# An antibody against a helical face of antibiotic biosynthesis monooxygenase

How do you bind a surface that is both greasy and charged? Our target, an antibiotic biosynthesis monooxygenase from Actinomycetes, presents helices in which leucine, valine and proline lie among arginines and glutamates. A binder has to cover the hydrocarbon without leaving the charges stranded.

Here is the target: MHDGSVAIIITQRLNGHDLTGYERMNRRMVELVERQPGYLGRTSGVRADGSELVVIYFADEESLLAWKNLPEHLVAQRLGQERWYAEYEVRIAHVARSYAFTSPDGERSSRKEGSHG

And here is our starting antibody Fv: VH: DVQLQESGPSLVKPSQTLSLTCSVTGDSLTSDYWSWIRKFPGNRLEYMGYVNSDGYTGYNPSLKSRISITRDTSKNQYYLDLNSVTTEDTATYYCANMLSEYWGQGTLVTVSA VL: DIVLTQSPATLSVTPGNSVSLSCRASQSVDEILHWYQQKSHESPRLLIKYADERVSGIPSRFSGSGSGTDFTLSINSVETEDFGMYFCQQLDSSPLTFGGGTKLEIK

Folding the sequences together gives this model.
């Protein structure tokens, strides 16, 4: 949410080897990044060709650099290069603006009970 | 073939700063993160910290107030400064890459009055 | 800090016999554990990375196993050149830490 945040944008393709090991490390890294100071959120998706797009948001570049340089993360990246990735690309972007829409139907199931309506 | 070589004084007086140099050959400092590790009498190893080519550092919290690791990419060297040493800092000091795959030969530094 | 406990502290063996060295972590480090050999007056030498991946040039009599908290370095048919100190190191969590070592000596 807000001007000045930064995003790591990753496109990656696995080579098909040791997928169980990859999933275990990926879960570990997601848990770790969520605890990093300045972490704002993460979203990911698998594209039609099987590659993955991952975006991770940080409050500022200092927070992003702390995550980038964390030894635990560097080990995971080295293992990925050695065992799991066929290719990947990383881009760093600044979020200039953001805005969102939520459909009325998207809020229906969260209506409060009781006399709230 | 990556090679690392420590250099510096072998004797340092208490309260002084221990300063060491690691010279890296066979690879550029830009290719990895570079670390200092020390081995105390009695075979206890301690990972002291690391630096990357942009100057970003991470230090063992036990040393955070006393340690500084810097680099000079033009010389392909990185450095350890450990302030306010005591006899408990007597150890063999090694340079190594961050994941400890390549090690220098080590240099014994004795802290003695 | 993650504590790595190596046992036994000293292991005496007759050359030709096989041994196993233990490293136990105080919490899970997944498979992110390295094994090193250090002979007298030498620097440490990486033997096994990521628990079970032997480094190129390391004799096949060395093997590693384990994940989580319990790890083993096995040496089949110990040779006289294998005597010395063995250390494990976890690289899963900062600060990176080493075990206290096992001394492998001739019986």
């Amino acid at each position: 949410m807000h001007d000045g945040s930064v995003a790591i944008i990753i496109t990656q393709r696995l080579n098909g080897h040791d997928l169980t090991g990859y999933e275990r490390m990926n879960r570990r890294m997601v848990e770790l990044v969520e605890r990093q100071p300045g972490y704002l959120g993460r979203t990911s998706g698998v594209r039609a060709d099987g590659s993955e797009l991952v975006v991770i948001y940080f409050a500022d570049e200092e927070s992003l650099l702390a995550w980038k340089n964390l030894p635990e993360h560097l080990v995971a990246q080295r293992l990925g290069q050695e065992r799991w990735y066929a290719e990947y690309e990383v881009r760093i972007a600044h979020v200039a603006r953001s805005y969102a829409f939520t459909s009325p139907d998207g809020e229906r199931s969260s209506r409060k009970e009781g006399s709230h309506g | 073939d990556v090679q690392l070589q420590e250099s510096g004084p072998s004797l340092v007086k208490p309260s002084q700063t221990l300063s060491l140099t690691c010279s890296v050959t066979g690879d550029s400092l830009t290719s990895d993160y570079w670390s200092w590790i020390r081995k105390f009498p009695g075979n206890r190893l301690e990972y002291m910290g690391y630096v990357n080519s942009d100057g970003y550092t991470g230090y063992n919290p036990s040393l955070k107030s006393r340690i500084s690791i810097t680099r000079d990419t033009s010389k392909n060297q990185y450095y350890l400064d450990l302030n306010s040493v005591t006899t408990e800092d007597t150890a063999t000091y090694y340079c190594a890459n961050m994941l400890s795959e390549y090690w220098g030969q080590g240099t014994l530094v004795t802290v003695s009055a | 800090d993650i504590v790595l406990t190596q046992s036994p502290a000293t292991l005496s063996v007759t050359p030709g016999n096989s041994v196993s060295l233990s490293c136990r972590a105080s919490q899970s480090v997944d498979e992110i554990l390295h094994w090193y050999q250090q002979k007298s007056h030498e620097s440490p030498r990486l033997l096994i990375k990521y628990a079970d991946e032997r480094v190129s040039g390391i004799p096949s009599r060395f093997s590693g196993s384990g994940s989580g908290t319990d790890f083993t370095l096995s040496i089949n048919s110990v040779e006289t050149e294998d005597f010395g100190m063995y250390f494990c190191q976890q690289l899963d969590s900062s600060p990176l830490t080493f075990g206290g070592g096992t001394k492998l000596e001739i019986k």

Every structure and outcome here comes from computer prediction, with no laboratory measurement behind it. Numbering runs sequentially along each chain. Antibody residues are marked VH or VL, and unmarked residues belong to the target. Each variant is compared with the baseline, the best design so far.

## The Pro71–Leu74 patch and its surroundings

We begin with three swaps: VH tyrosine 33 to asparagine, VH methionine 98 to phenylalanine and VL aspartate 92 to phenylalanine. Together they are predicted to be beneficial, and become the baseline. In CDR-H3, VH Phe98 covers Pro71 and Leu74 as methionine did, and also reaches Val75. In CDR-H1, VH Asn33 gives up the tyrosine's hydrogen bond to Asn69 and only grazes Leu74. In CDR-L3, VL Phe92 trades a salt bridge with Arg28 for packing and a backbone hydrogen bond. VH Asp54 also pairs with Lys68. No one swap can claim the credit.

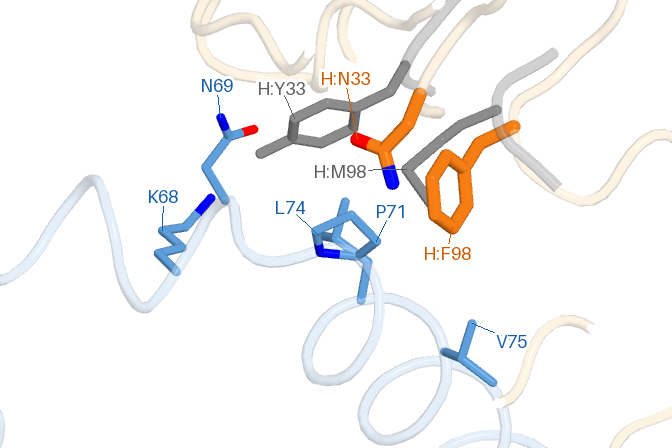
VH methionine 98 to phenylalanine and tyrosine 33 to asparagine near Asn69, Pro71, Leu74 and Val75, with old side chains gray, new ones orange and target residues blue. Each close-up shows one of several predicted models, with close polar atoms joined by dashes; only those that persist from model to model count as bonds in the text.

Next, VL serine 94 to glycine is computed to be favorable, and we keep it. The serine's side-chain hydrogen bond to Glu72 goes, but the backbone bond stays, and VL Ser93 now bonds to Glu72. Perhaps glycine lets the loop settle more comfortably.

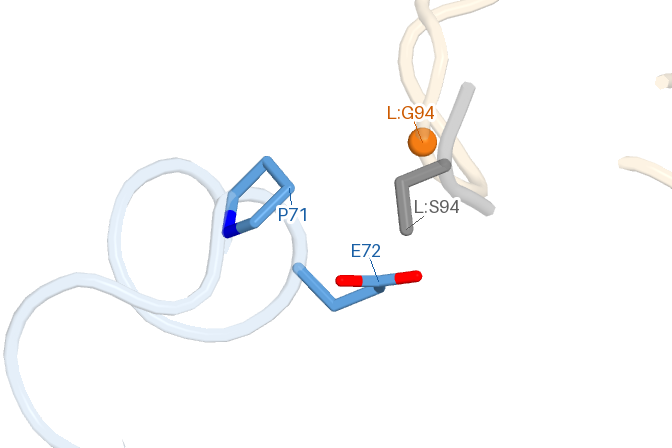
VL serine 94 to glycine, beside Pro71 and Glu72.

Combining VH phenylalanine 98 to proline, VL phenylalanine 92 to lysine and VL glycine 94 to tryptophan is predicted to be strongly deleterious. The complex cannot be placed reliably, so we have no new contacts to read. Lost aromatic packing, a positive charge near Arg28 and crowding near Glu72 are all plausible causes.

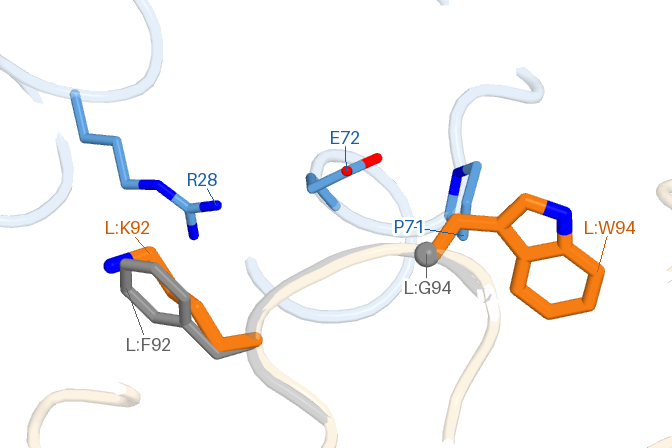
VL phenylalanine 92 to lysine and glycine 94 to tryptophan, overlaid on the earlier design's pose near Arg28, Pro71 and Glu72.

On its own, VH phenylalanine 98 to histidine is computed to be highly unfavorable. Histidine still meets Pro71 and Leu74 but misses Val75, and the salt bridge from VH Asp32 to Arg78 disappears. A polar ring probably makes a poor cover for this hydrocarbon patch.

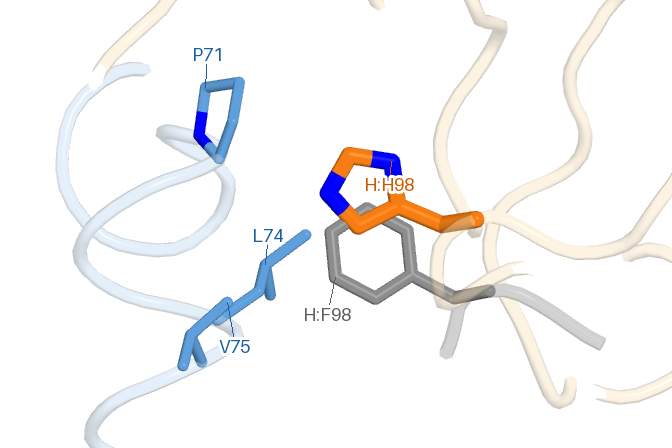
VH phenylalanine 98 to histidine, with Pro71, Leu74 and Val75.

What about VH asparagine 33 to methionine? It is predicted to be deleterious. Both residues rest against Leu74, while VH Tyr50 and the VH Thr57 backbone lose their contacts with Asn69. Other packing is gained, so the contacts offer no clear explanation.

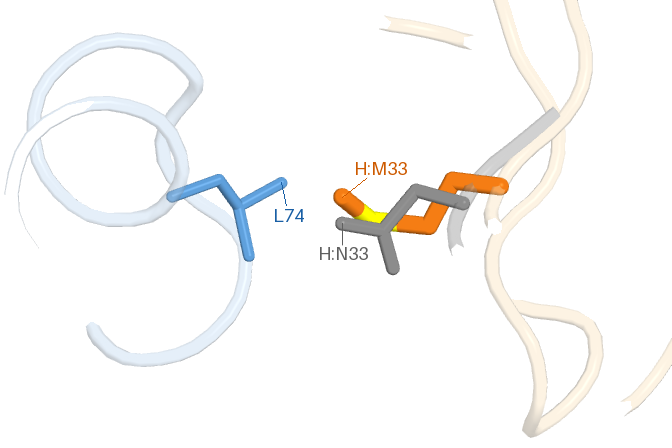
VH asparagine 33 to methionine, beside Leu74.

## From Asn69 across to the arginines

Now take VH asparagine 52 to serine, VL lysine 49 to histidine and VL phenylalanine 92 to aspartate. The set is predicted to be neutral, and the baseline stands. VH Ser52, in CDR-H2, keeps the hydrogen bond to Asn69 and adds packing. The framework swap at VL 49 loses a salt bridge to Glu82, while VL Asp92 restores one to Arg28. Gains and losses may be cancelling.

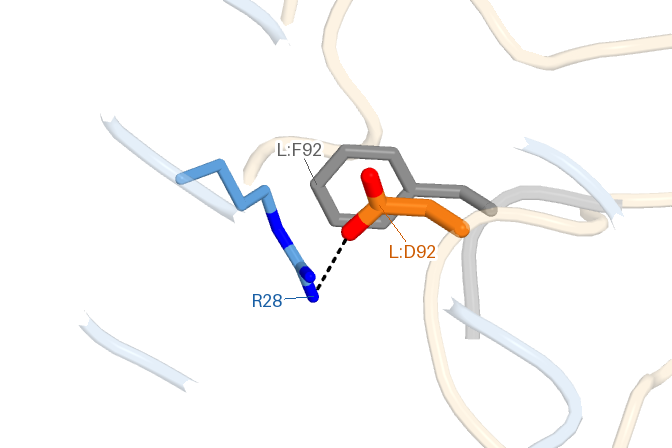
VL phenylalanine 92 to aspartate, facing Arg28.

Three VH swaps, asparagine 33 to tryptophan, tyrosine 56 to threonine and phenylalanine 98 to leucine, are computed to be very unfavorable. The tryptophan spreads across Asn69, Leu70, Pro71 and Leu74. But the threonine, though it bonds to Asn69, loses Leu65, and the leucine holds only Leu74. Wider contact at one position evidently does not guarantee a better interface.

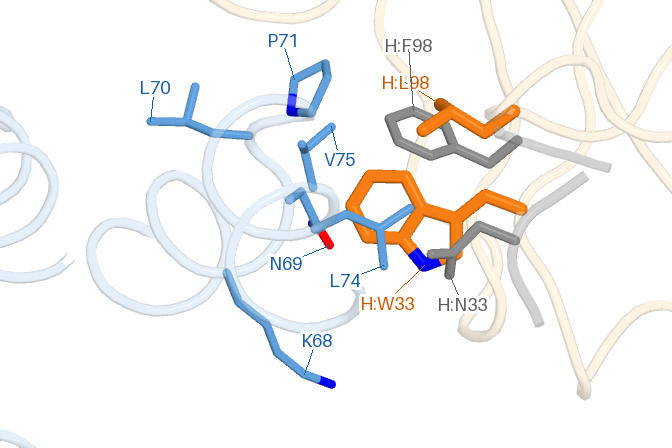
VH asparagine 33 to tryptophan and phenylalanine 98 to leucine, amid Asn69, Leu70, Pro71, Leu74 and Val75.

The next variant carries VH leucine 99 to phenylalanine, VL glutamate 31 to aspartate and VL phenylalanine 92 to arginine, and is predicted to be deleterious. VH Phe99 adds Leu74 and Val75 to its packing on Arg78, but VH Asp32 loses its bridge to that arginine. VL Asp31 pairs with Arg83 instead of Arg24. VL Arg92 puts a positive charge beside Arg28, a likely cost, though not one we can isolate.

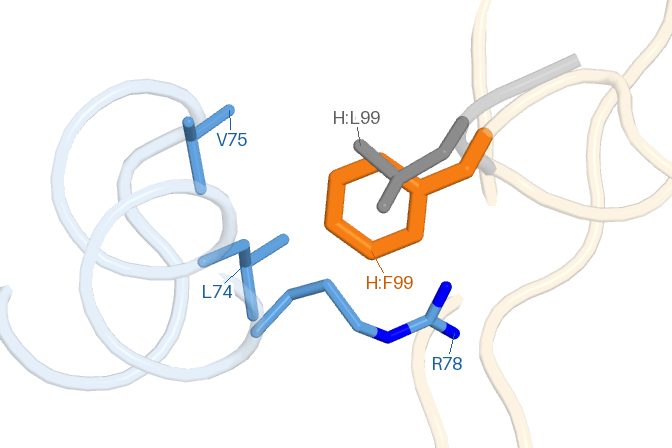
VH leucine 99 to phenylalanine, with Leu74, Val75 and Arg78.

In CDR-L2, VL tyrosine 50 to aspartate is computed to be unfavorable. The tyrosine lies against Leu79 and Arg83; aspartate forms a salt bridge with Arg83 but leaves Leu79. Covering that leucine seems to be worth more than the ion pair.

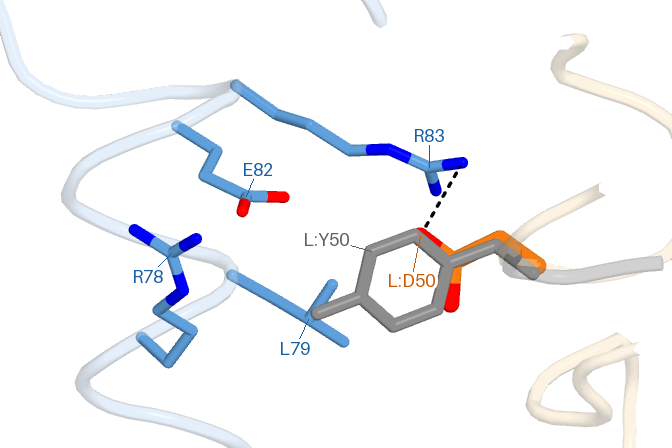
VL tyrosine 50 to aspartate, near Arg78, Leu79, Glu82 and Arg83.

Changing VL phenylalanine 92 to glutamine is predicted to be deleterious. The backbone bond and packing on Arg28 both persist, while some VH contacts with Asn69 and Leu74 fall away. A flat ring may suit the arginine better than a flexible amide, but the contacts do not settle it.

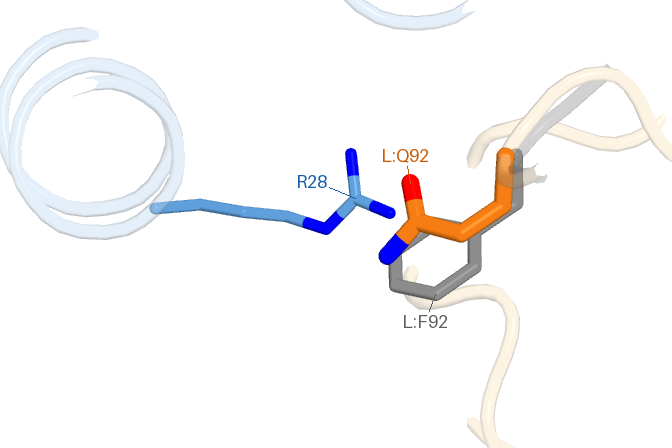
VL phenylalanine 92 to glutamine, against Arg28.

Together, VH glycine 58 to asparagine, VH leucine 99 to isoleucine and VL glycine 94 to alanine are computed to be unfavorable. VH Asn58 and VL Ala94 both gain packing on Pro71, and VH Ile99 stays on Arg78. However, like charges draw close: VL Lys49 to Arg78, and VL Glu53 to Glu82. Filling the space around Pro71 may nudge the antibody out of position.

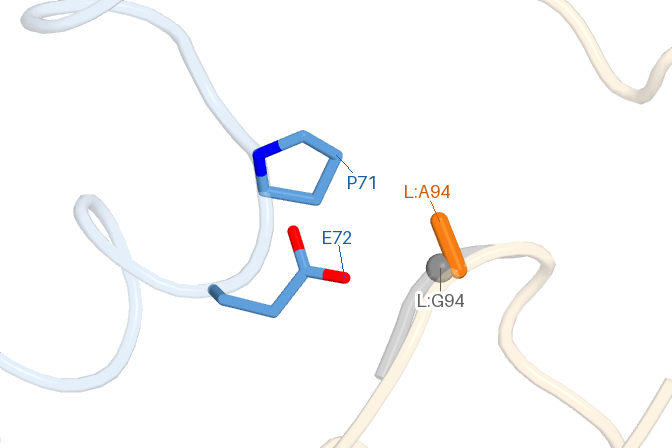
VL glycine 94 to alanine, beside Pro71 and Glu72.

## CDR-H2 and CDR-L3

VH asparagine 52 to alanine is predicted to be beneficial, and joins the baseline. Alanine packs against Asn69 where asparagine made a hydrogen bond, and VH Asp54 takes over the bonding. VH Tyr56 also gains Ala66. A small side chain seems to let its neighbors fit. Notice that VH Phe98 loses Val75, and VH Tyr50 and Thr57 lose contacts with Asn69, so those losses alone are unlikely to explain the earlier setbacks.

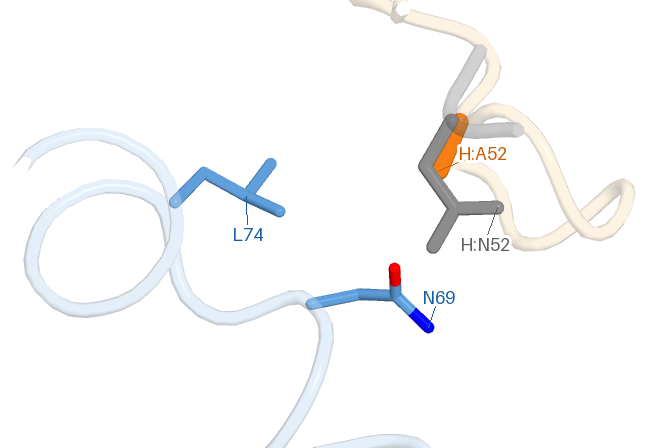
VH asparagine 52 to alanine, with Asn69 and Leu74.

For VL serine 93 to threonine, the prediction is neutral, so serine stays. The hydrogen bond moves from Glu72 to Arg28, apparently an even trade.

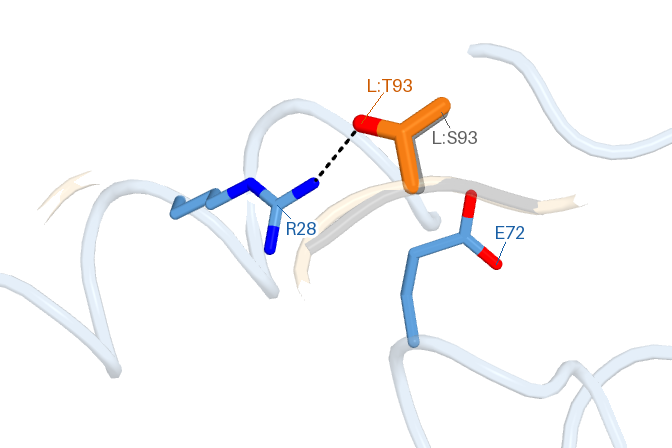
VL serine 93 to threonine, with Arg28 and Glu72.

Going from VH alanine 52 to leucine is computed to be strongly unfavorable. Leucine reaches past Asn69 to Leu74, but VH Asn33 and Tyr50 both lose Leu74, and VH Asp32 loses Arg78. The extra bulk probably displaces its neighbors.

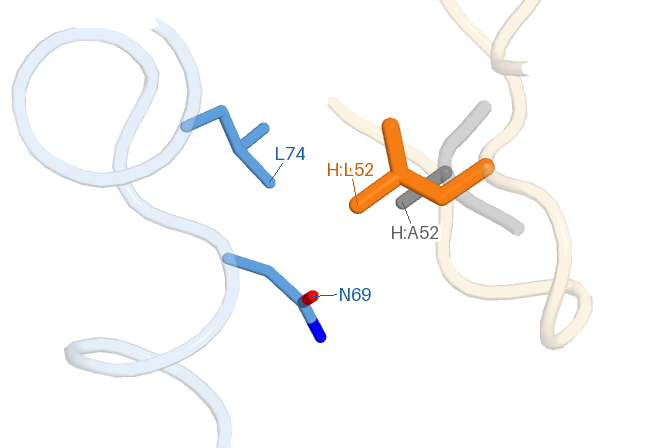
VH alanine 52 to leucine, with Asn69 and Leu74.

VL phenylalanine 92 to proline is predicted to be deleterious. Proline only brushes Arg28 and Glu72, the backbone bond to Arg28 is gone, and VL Ser93 releases Glu72. Its rigid ring may reshape the loop, and a new bridge from VL Asp30 to Arg28 does not compensate.

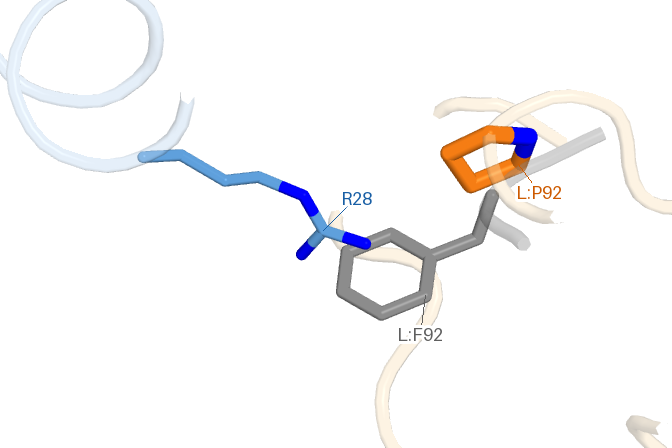
VL phenylalanine 92 to proline, near Arg28.

## The light chain's edge

In CDR-L1, VL isoleucine 32 to phenylalanine is computed to make little difference, and is not kept. The ring turns glancing contacts with Met25 and Leu79 into packing, but VL Lys49 loses its bridge to Glu82, perhaps offsetting the gain.

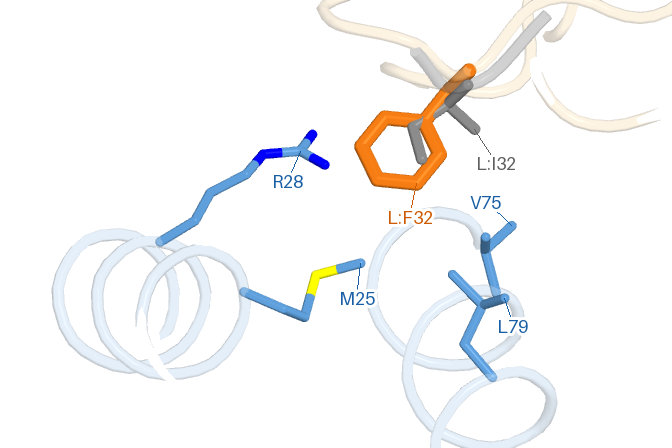
VL isoleucine 32 to phenylalanine, among Met25, Arg28, Val75 and Leu79.

With VH aspartate 32 to glycine, VL glutamate 31 to aspartate and VL isoleucine 32 to leucine, the predicted effect is neutral, and the baseline holds. Glycine gives up the Arg78 bridge, VL Asp31 switches from Arg24 to Arg83, and VL Leu32 remains loosely engaged. VL Tyr50 gains a hydrogen bond to Glu82. So the VH Asp32 bridge appears dispensable, at least in this combination.

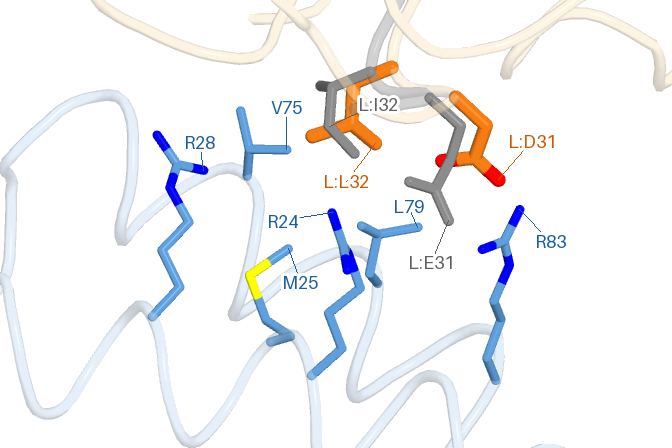
VL isoleucine 32 to leucine and glutamate 31 to aspartate, near Arg24, Met25, Arg28, Leu79 and Arg83.

VL serine 93 to histidine is predicted to be neutral and is left out. Histidine bonds to Glu72 as serine does, suggesting that this position accepts polar side chains of various sizes.

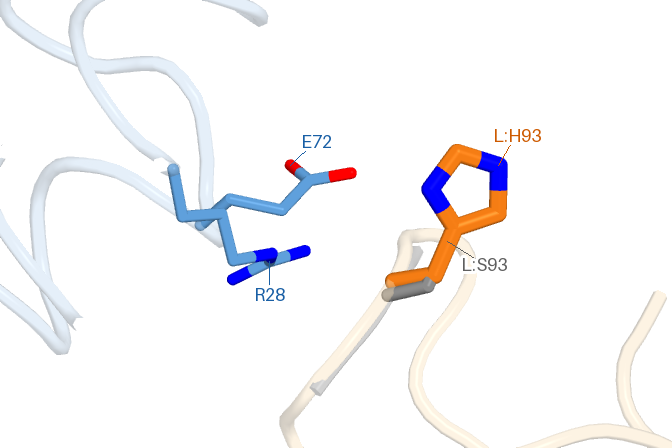
VL serine 93 to histidine, with Arg28 and Glu72.

## What the site asks for

The best design carries VH Asn33, Ala52 and Phe98 with VL Phe92 and Gly94. Its modelled interface is confident, and it is predicted to be a large improvement on the start.

Its sequence is: VH: DVQLQESGPSLVKPSQTLSLTCSVTGDSLTSDNWSWIRKFPGNRLEYMGYVASDGYTGYNPSLKSRISITRDTSKNQYYLDLNSVTTEDTATYYCANFLSEYWGQGTLVTVSA VL: DIVLTQSPATLSVTPGNSVSLSCRASQSVDEILHWYQQKSHESPRLLIKYADERVSGIPSRFSGSGSGTDFTLSINSVETEDFGMYFCQQLFSGPLTFGGGTKLEIK

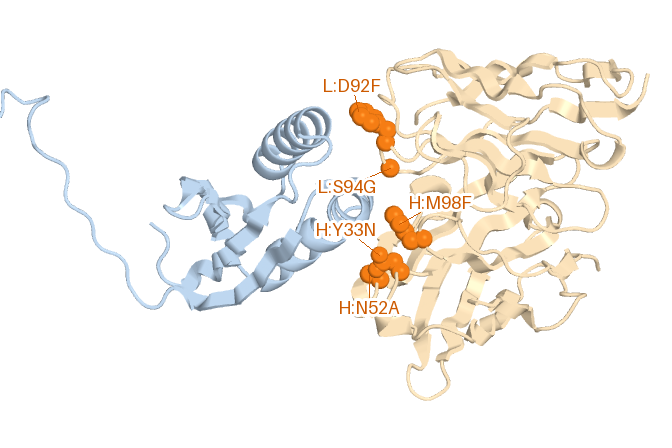
The whole final complex, with the target pale blue, the binder pale orange and side chains that differ from the start as orange spheres.

The predictions favor aromatic cover for the target's hydrocarbon: phenylalanine at VH 98 over Pro71 and Leu74, and tyrosine at VL 50 over Leu79, with VH Tyr50 and Tyr56 lining the stretch from Leu65 to Leu74. Against Arg28 they favor phenylalanine at VL 92, though aspartate is tolerated in one combination.

They also favor restraint: alanine at VH 52 beside Asn69, asparagine over methionine at VH 33, and glycine at VL 94, whose backbone bonds to Glu72. VL 93 accepts several hydrogen-bonding side chains. Complementary charges surround the core, with VH Asp54 at Lys68, VH Asp32 and Glu101 at Arg78, and VL Glu31, Lys49 and Glu53 at Arg24, Glu82 and Arg83, though some appear negotiable.

The computed results argue against bulk at VH 52, a polar ring at VH 98, glutamine or proline at VL 92 and, less certainly, a positive charge facing Arg28. They also discourage uncovering Leu79 just to gain a salt bridge.